Shaping a nanobody against an archaeal ribosomal subunit interface protein

An asparagine on one of the target's helices sits in the middle of this site, a small polar residue with valines close by and a tyrosine farther along. The target is a ribosomal subunit interface protein from the DPANN group of archaea, possibly a single domain of it, and the binder is a nanobody of 113 residues. All structures and binding outcomes described here come from computation, and none has been measured.

Target sequence: MEPIQIIGMDKIENDVDRETVNKIVNIYYEKIQRSLKNITNVTLHVKSHSKGGKAKKWDLRVKVIAPTKVFEAQESDWELARTLHRVFKNIEREIEHYFKD

Starting nanobody: QVQLQESGGGLVQPGGSLRLSCAASGTTFPIFLMGWYRQAPGKERELVASITTSGSARYAESVEGRFTISRDNVKNTLYLQMNSLKPEDTAMYYCRDNLFGSWGQGTQVTVSS

Structure prediction before any mutation:
């Protein structure tokens, strides 16, 4: 299984957005790897919706597969970086709750 | 657009060593996650090892202890040190940008007595 994959890469149209994805995924992958120890896969599903060609709304879904559990979150926002941070922070909260229970 | 070029493959006897290199170009930042894959004749392409920009590495069970993945983020180059090579390591070896999905053209490793 691939350690990480992005579905909807064509929605990430420029180098600034690609660099944003690269940096933020890096941050959270390292954090999630430490908390779960045995990540099988991280999948980021990217969708975007244009309104009149000026504004783009991002819809991001993250799935983290570990041997014993699957963690999933989805967020939407007009800012790519904020949406990435929000969806991954939700994953981190799910992981925290899993280990508390 | 990221371009990947592998080198360092060849013919080697069992027990020998090879070092593969992969030069990445067409990017302004170090790619977060890169990996080495291999494909033997009649088999599916499989992950051999992967490494993050911070140096966190993972290995397939079949190569752990024998292979070492490393990278140089300044040169944007990925390496695979292969020791104690076995005939079953014979394959085409590919470099991959695991985040954005680009593949190199591959370099052949043949381990033959």
């Amino acid at each position: 299984m691939e350690p990480i994959q992005i579905i909807g890469m064509d929605k990430i149209e420029n180098d600034v957005d690609r660099e944003t994805v690269n940096k933020i995924v890096n941050i959270y992958y390292e954090k999630i790897q430490r908390s779960l120890k045995n990540i099988t896969n991280v999948t980021l599903h990217v969708k975007s919706h244009s309104k009149g060609g000026k504004a783009k709304k991002w819809d991001l879904r993250v799935k983290v597969i570990a041997p014993t559990k699957v963690f999933e979150a989805q967020e939407s926002d007009w800012e790519l970086a904020r949406t990435l941070h929000r969806v991954f922070k939700n994953i981190e909260r799910e992981i925290e709750h899993y280990f508390k229970d | 657009q990221v371009q990947l070029q592998e080198s360092g493959g060849g013919l080697v006897q069992p027990g020998g060593s090879l070092r593969l290199s992969c030069a990445a170009s067409g990017t302004t930042f170090p790619i977060f996650l890169m990996g080495w894959y291999r494909q033997a004749p009649g088999k599916e392409r499989e992950l051999v090892a992967s490494i993050t920009t911070s140096g966190s590495a993972r290995y397939a069970e079949s190569v752990e202890g024998r292979f070492t993945i490393s990278r140089d983020n300044v040169k944007n180059t990925l390496y695979l040190q292969m020791n104690s090579l076995k005939p079953e390591d014979t394959a085409m070896y590919y470099c991959r940008d695991n985040l954005f999905g680009s593949w190199g053209q591959g370099t052949q490793v043949t381990v033959s007595s």

Residues are numbered sequentially along each chain, without an antibody numbering scheme. The central asparagine is the target's Asn22. The binder's CDR1 loop covers it with Phe29 and Phe32, and the backbones of Pro30 and Phe32 hydrogen-bond to it. CDR2 lies farther along the helix, by the target's Asn26, Tyr29 and Glu30. CDR3 and a little of the framework face the start of the target chain, from Glu2 to Met9, with CDR3 also reaching the helix. Each trial makes one mutation in the best design so far and is judged against that design.

Trial 1 makes S56P in CDR2, and the score is essentially unchanged. The binder's Ser56 only grazes the target's Glu30, and proline does the same. The binder's Tyr37 stops packing against Glu2, at no evident cost. Proline restricts the backbone and removes a hydroxyl, but this position on the rim seems to tolerate both. The starting design stays.

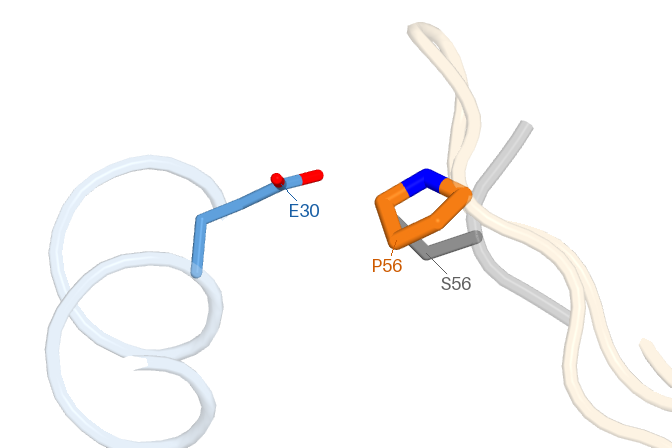
S56P beside the target's Glu30, with the old side chain in gray, the new one in orange and target residues in blue. Dashes in these pictures mark polar contacts in a single prediction; the description keeps to bonds found in a majority of the models.

Trial 2, F32Y in CDR1, is expected to hurt badly. The binder's Phe32 lies against the target's Val25, Asn26 and Tyr29 while its backbone bonds to Asn22. With tyrosine, the complex cannot be modelled with confidence, so there are no new contacts to read. One possibility is that the added hydroxyl finds neither room nor a partner against the helix. Phenylalanine stays.

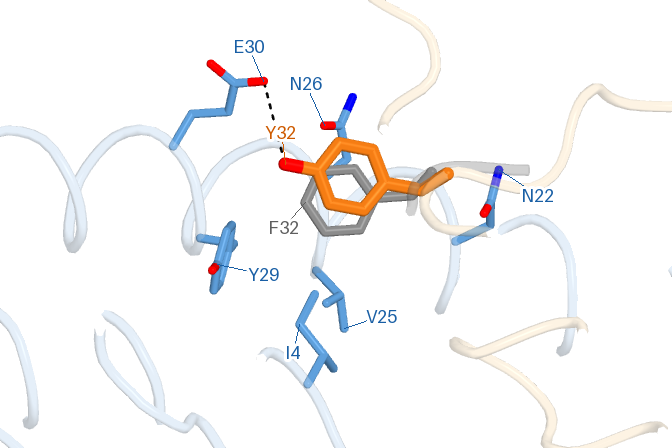
F32Y with the target's Ile4, Asn22, Val25, Asn26, Tyr29 and Glu30.

In trial 3, L99F in CDR3 is computed to be strongly favorable. Leucine touches the target's Ile6 and Asn22; phenylalanine keeps both and reaches Met9, Arg18 and Val21. The larger ring appears to fill a mostly greasy hollow between strand and helix. Its neighbors adjust: the binder's Phe32 gains packing on Ile4 and Asn22, and Leu33 on Tyr29, while Phe100 gives up Ile6 and Asn22, and Tyr37 loses its hydrogen bond to Glu2. This becomes the best design so far.

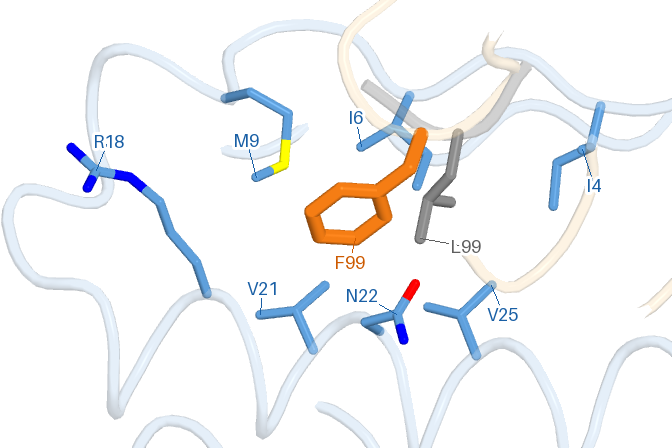
L99F among the target's Ile4, Ile6, Met9, Arg18, Val21, Asn22 and Val25.

Trial 4 tries R96F in CDR3, which is inferior by the score. The binder's Arg96 forms a salt bridge with the target's Glu2, whereas phenylalanine can only rest against it. The binder's Asn98 also loses a hydrogen bond to Glu2, and Phe100 comes away from Arg18. A nonpolar ring is probably a poor substitute for a positive charge beside a carboxylate, and arginine is kept.

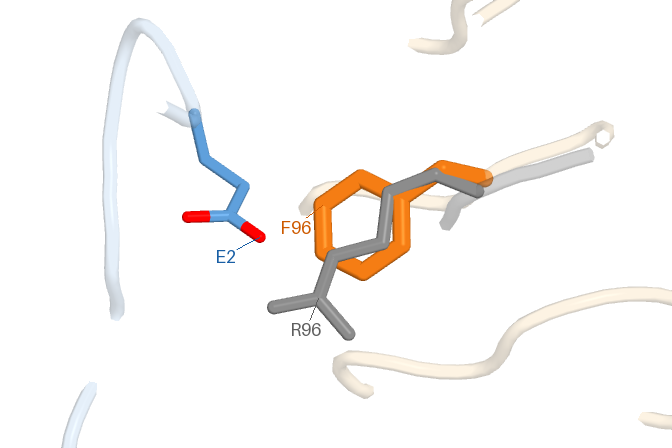
R96F next to the target's Glu2.

The mutation in trial 5, G101Q in CDR3, is expected to help. Glycine has no side chain and makes no lasting contact with the target. Glutamine packs against the target's Ile6 and hydrogen-bonds to its backbone, and the binder's Tyr37 recovers its bond to Glu2. The edge of a strand can leave backbone groups available, and a long side chain ending in an amide is well suited to reach them. Gln101 joins Phe99 in the best design so far.

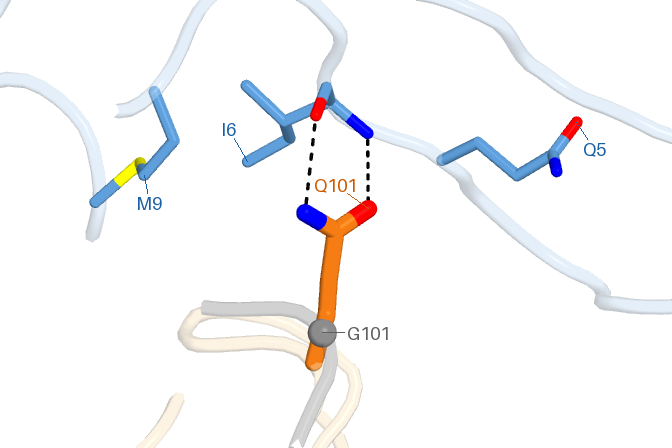
G101Q alongside the target's Gln5, Ile6 and Met9.

Trial 6 makes F29Y in CDR1, and the result is far inferior by the score. The binder's Phe29 rests on the target's Arg18, Glu19 and Asn22, while tyrosine retains only the latter two. Charged neighbors might seem to invite a hydroxyl, but no hydrogen bond appears. The ring probably relies on the carbon stems of those side chains, although the lost Arg18 contact may not explain so large a drop. The mutation is discarded.

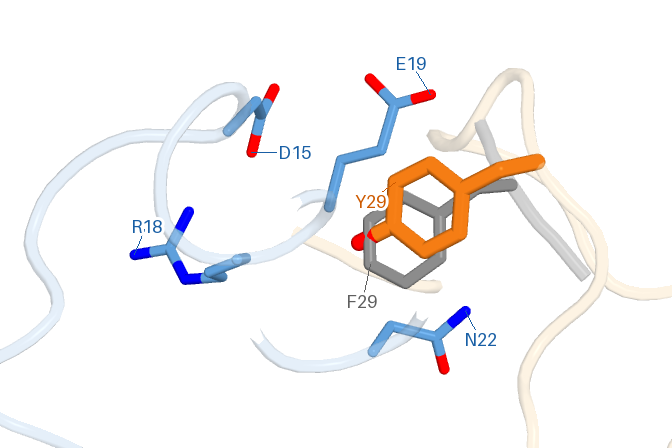
F29Y near the target's Asp15, Arg18, Glu19 and Asn22.

For trial 7, T52L in CDR2 is computed to be favorable. The binder's Thr52 packs against the target's Tyr29 and Glu30 and hydrogen-bonds to Glu30. Leucine keeps the packing and gives up the bond. It may cover the tyrosine ring and the glutamate's stem more snugly, and the binder's Ser54 still offers Glu30 a polar partner. An exposed hydrogen bond competes with water and can be worth little. Leu52 is carried forward.

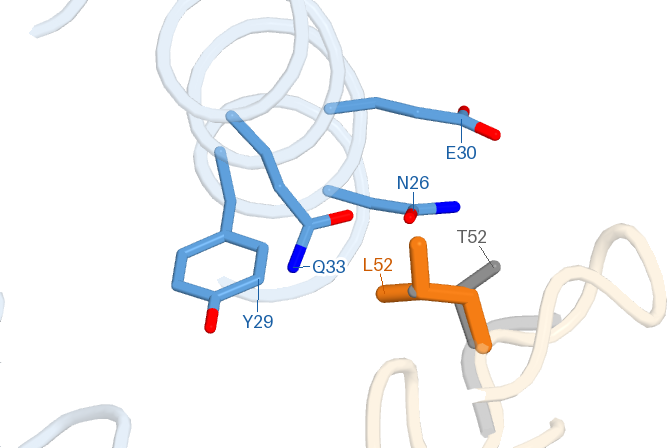
T52L with the target's Asn26, Tyr29, Glu30 and Gln33.

In trial 8, Q101F is expected to hurt a great deal. Phenylalanine packs against the target's Gln5 and Ile6, but its side chain cannot make the hydrogen bond that glutamine makes to the Ile6 backbone. Since glutamine outperforms both glycine and phenylalanine, the likely lesson is that this strand edge needs a polar partner and that bulk alone will not do. Gln101 stays.

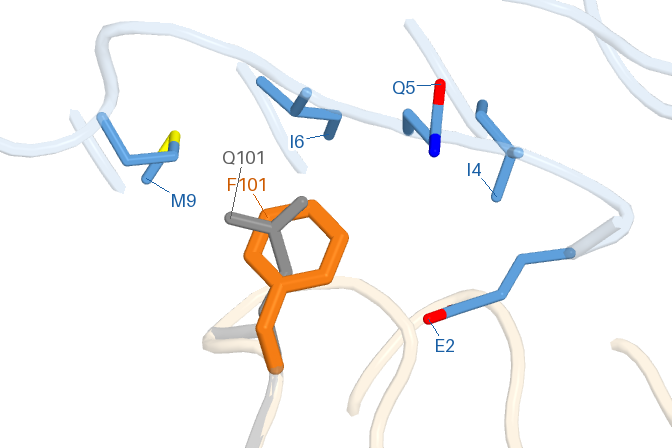
Q101F beside the target's Glu2, Ile4, Gln5, Ile6 and Met9.

Trial 9 brings F100S in CDR3, computed to be highly unfavorable. The binder's Phe100 covers the target's Met9 and Arg18, and serine holds on to neither. The binder's Gln101 also stops packing on Ile6, and Tyr37 loses its bond to Glu2. This suggests that the ring both buries target surface and helps to seat its neighbors, so it is retained.

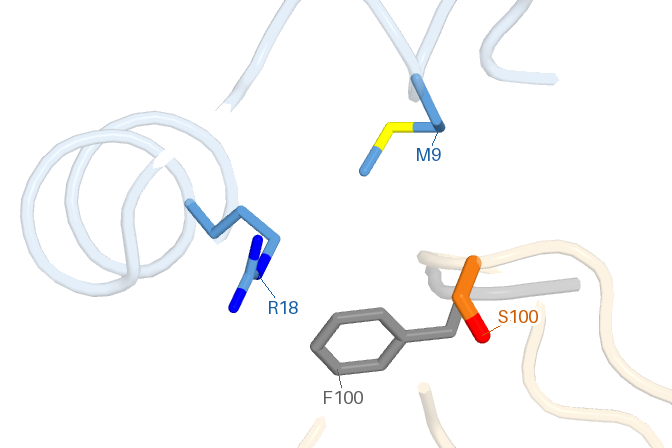
F100S opposite the target's Met9 and Arg18.

Trial 10, L52F, comes out far inferior by the score. Phenylalanine touches the target's Tyr29 and Glu30 just as leucine does, but the binder's Phe32 and Leu33 both lose contact with Tyr29. Farther away, Tyr37 trades its hydrogen bond to Glu2 for packing, and Asn98 gains a bond to the target's Ile4 backbone. The ring seems too large for this spot, displacing CDR1 from the tyrosine they share. Leucine remains.

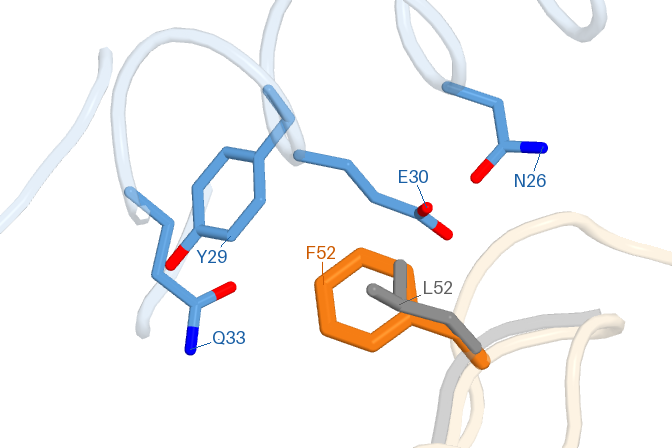
L52F with the target's Asn26, Tyr29, Glu30 and Gln33.

With R58K in CDR2, trial 11 is computed to be about neutral. The binder's Arg58 leans on the target's Gln33. Lysine does too, and adds a hydrogen bond to the backbone of Lys37 in a target loop. A flexible side chain may pay as much to hold that bond as it gains from it. The best design so far keeps arginine.

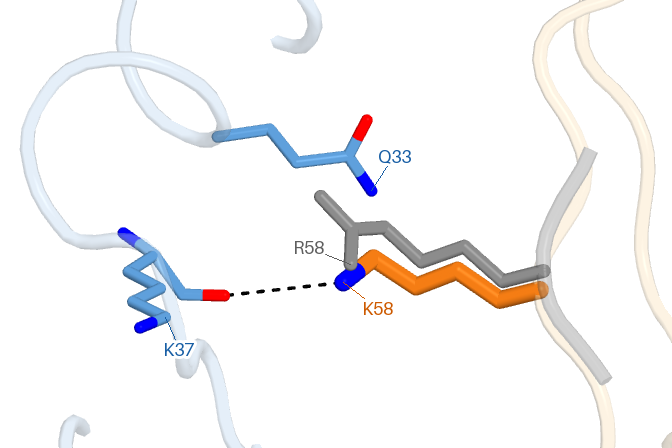
R58K near the target's Gln33 and Lys37.

Trial 12 makes R58S, which is expected neither to help nor to hurt. Serine replaces arginine's packing on the target's Gln33 with a hydrogen bond to the same residue. Long charged side chains and a short neutral one all fare alike, so this position appears to contribute little. Arg58 stays.

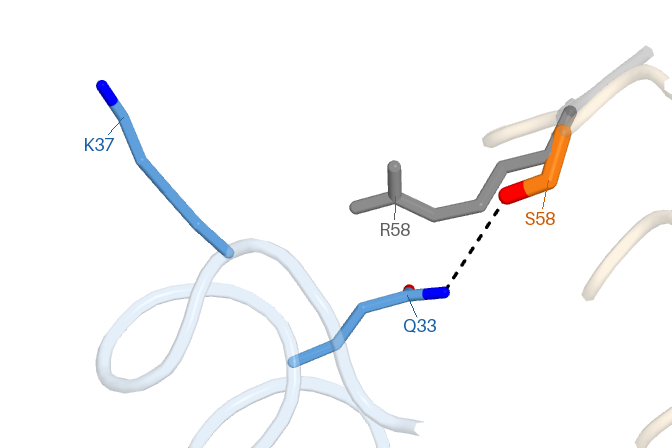
R58S near the target's Gln33 and Lys37.

In trial 13, S56T leaves the score about level. The binder's Ser56 now has no persistent contact with the target, and threonine just brushes Glu30 and Gln33. As with proline, the side chain is probably too peripheral to matter, and the mutation is not kept.

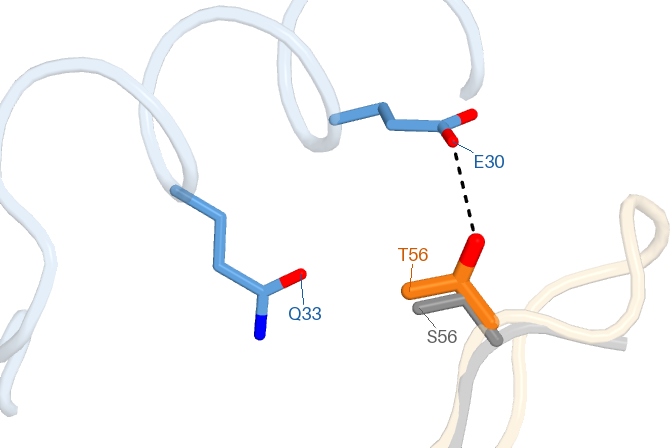
S56T beside the target's Glu30 and Gln33.

Trial 14 tries F99Y, and it is computed to be unfavorable. Tyrosine keeps phenylalanine's packing on the target's Ile6, Met9, Arg18, Val21 and Asn22, and adds hydrogen bonds to the backbone of Arg18 and Asn22. The binder's Gln101, however, loses its packing on Ile6. Backbone groups in a helix are usually already paired, so these bonds may not repay the cost of burying a hydroxyl. Phe99 is retained.

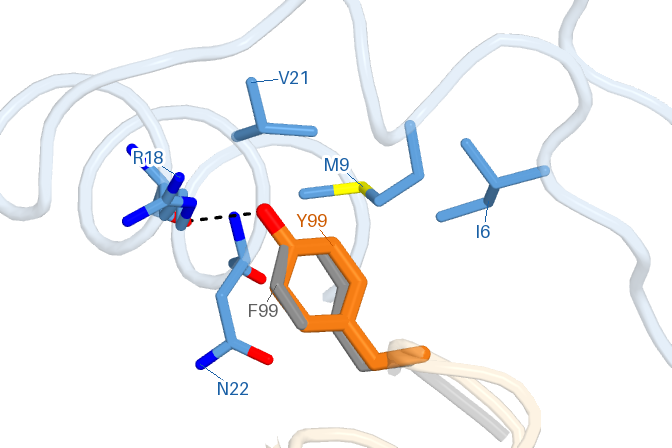
F99Y among the target's Ile6, Met9, Arg18, Val21 and Asn22.

Trial 15 returns to F32Y, now alongside Leu52, Phe99 and Gln101, and it is again expected to hurt severely. Here the binder's Phe32 packs against the target's Ile4, Asn22, Val25, Asn26 and Tyr29. Tyrosine once more yields no reliable model of the complex. Seeing this in two backgrounds suggests that the trouble is local to the position, and phenylalanine stays.

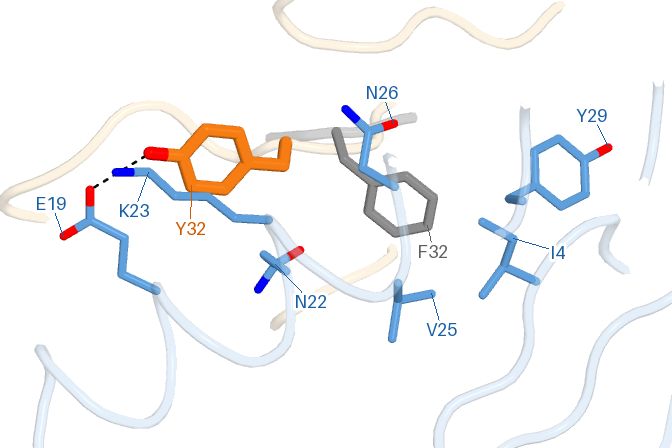
F32Y with the target's Ile4, Glu19, Asn22, Lys23, Val25, Asn26 and Tyr29.

In trial 16, F32V is far inferior by the score. Valine preserves the backbone bond to the target's Asn22 and packs on Asn22 and Asn26, but falls short of Ile4, Val25 and Tyr29. The binder shifts around it: Leu33 leaves Tyr29 for Ile4, Asn98 loses Ile4, and Arg58 moves from Gln33 to the backbone of Ile39. With tyrosine also disfavored, the space seems to call for a full ring with no polar tip. Phe32 is kept.

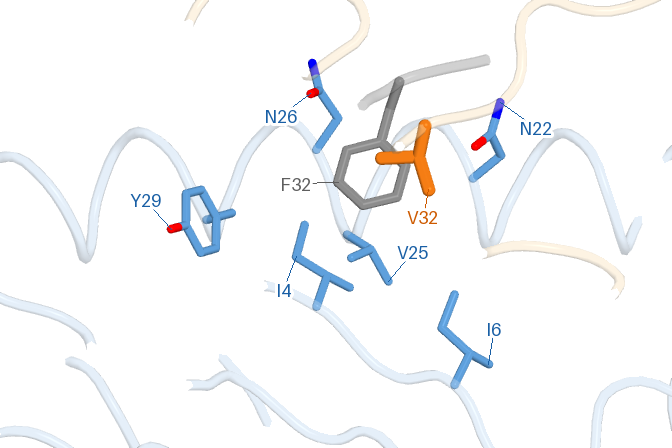
F32V with the target's Ile4, Ile6, Asn22, Val25, Asn26 and Tyr29.

Trial 17 makes S54N in CDR2, with no appreciable change in the score. Serine and asparagine each hydrogen-bond to the target's Glu30, so either small donor seems adequate. Ser54 stays.

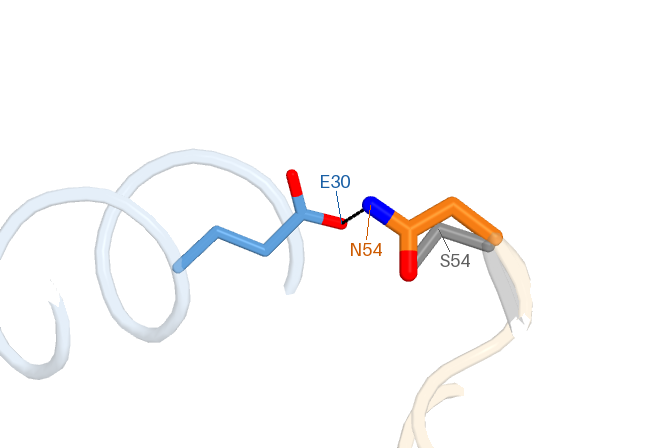
S54N next to the target's Glu30.

The best design overall carries T52L, L99F and G101Q. It is far superior to the starting nanobody by the score, and its interface is predicted with confidence.

Final nanobody: QVQLQESGGGLVQPGGSLRLSCAASGTTFPIFLMGWYRQAPGKERELVASILTSGSARYAESVEGRFTISRDNVKNTLYLQMNSLKPEDTAMYYCRDNFFQSWGQGTQVTVSS

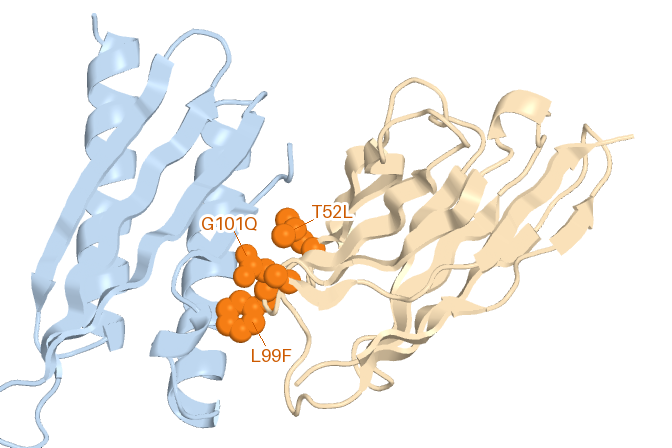
The whole final complex, with the target in pale blue, the binder in pale orange and side chains that differ from the start as orange spheres.

For this target, the predictions favor a core of phenylalanines around Asn22 and the nonpolar surface between helix and strand. The binder's Phe29 rests on Arg18 and Glu19, Phe32 spans Ile4, Val25 and Tyr29, Phe99 fills the space by Ile6, Met9 and Val21, and Phe100 covers Met9 and Arg18. Around that core, they favor a medium aliphatic side chain at binder position 52 against Tyr29, a glutamine at 101 to pair with the Ile6 backbone, and an arginine at 96 to meet Glu2. Binder positions 56 and 58 tolerate the substitutions tried, and 54 accepts either serine or asparagine.

The predictions argue against adding a hydroxyl to the rings at 29, 32 or 99, shrinking the side chains at 32, 99 or 100, and putting phenylalanine at 52, 96 or 101. An extra hydrogen bond is no guarantee of better predicted binding, so judge each mutation by how well it fits and by what happens to its neighbors' contacts.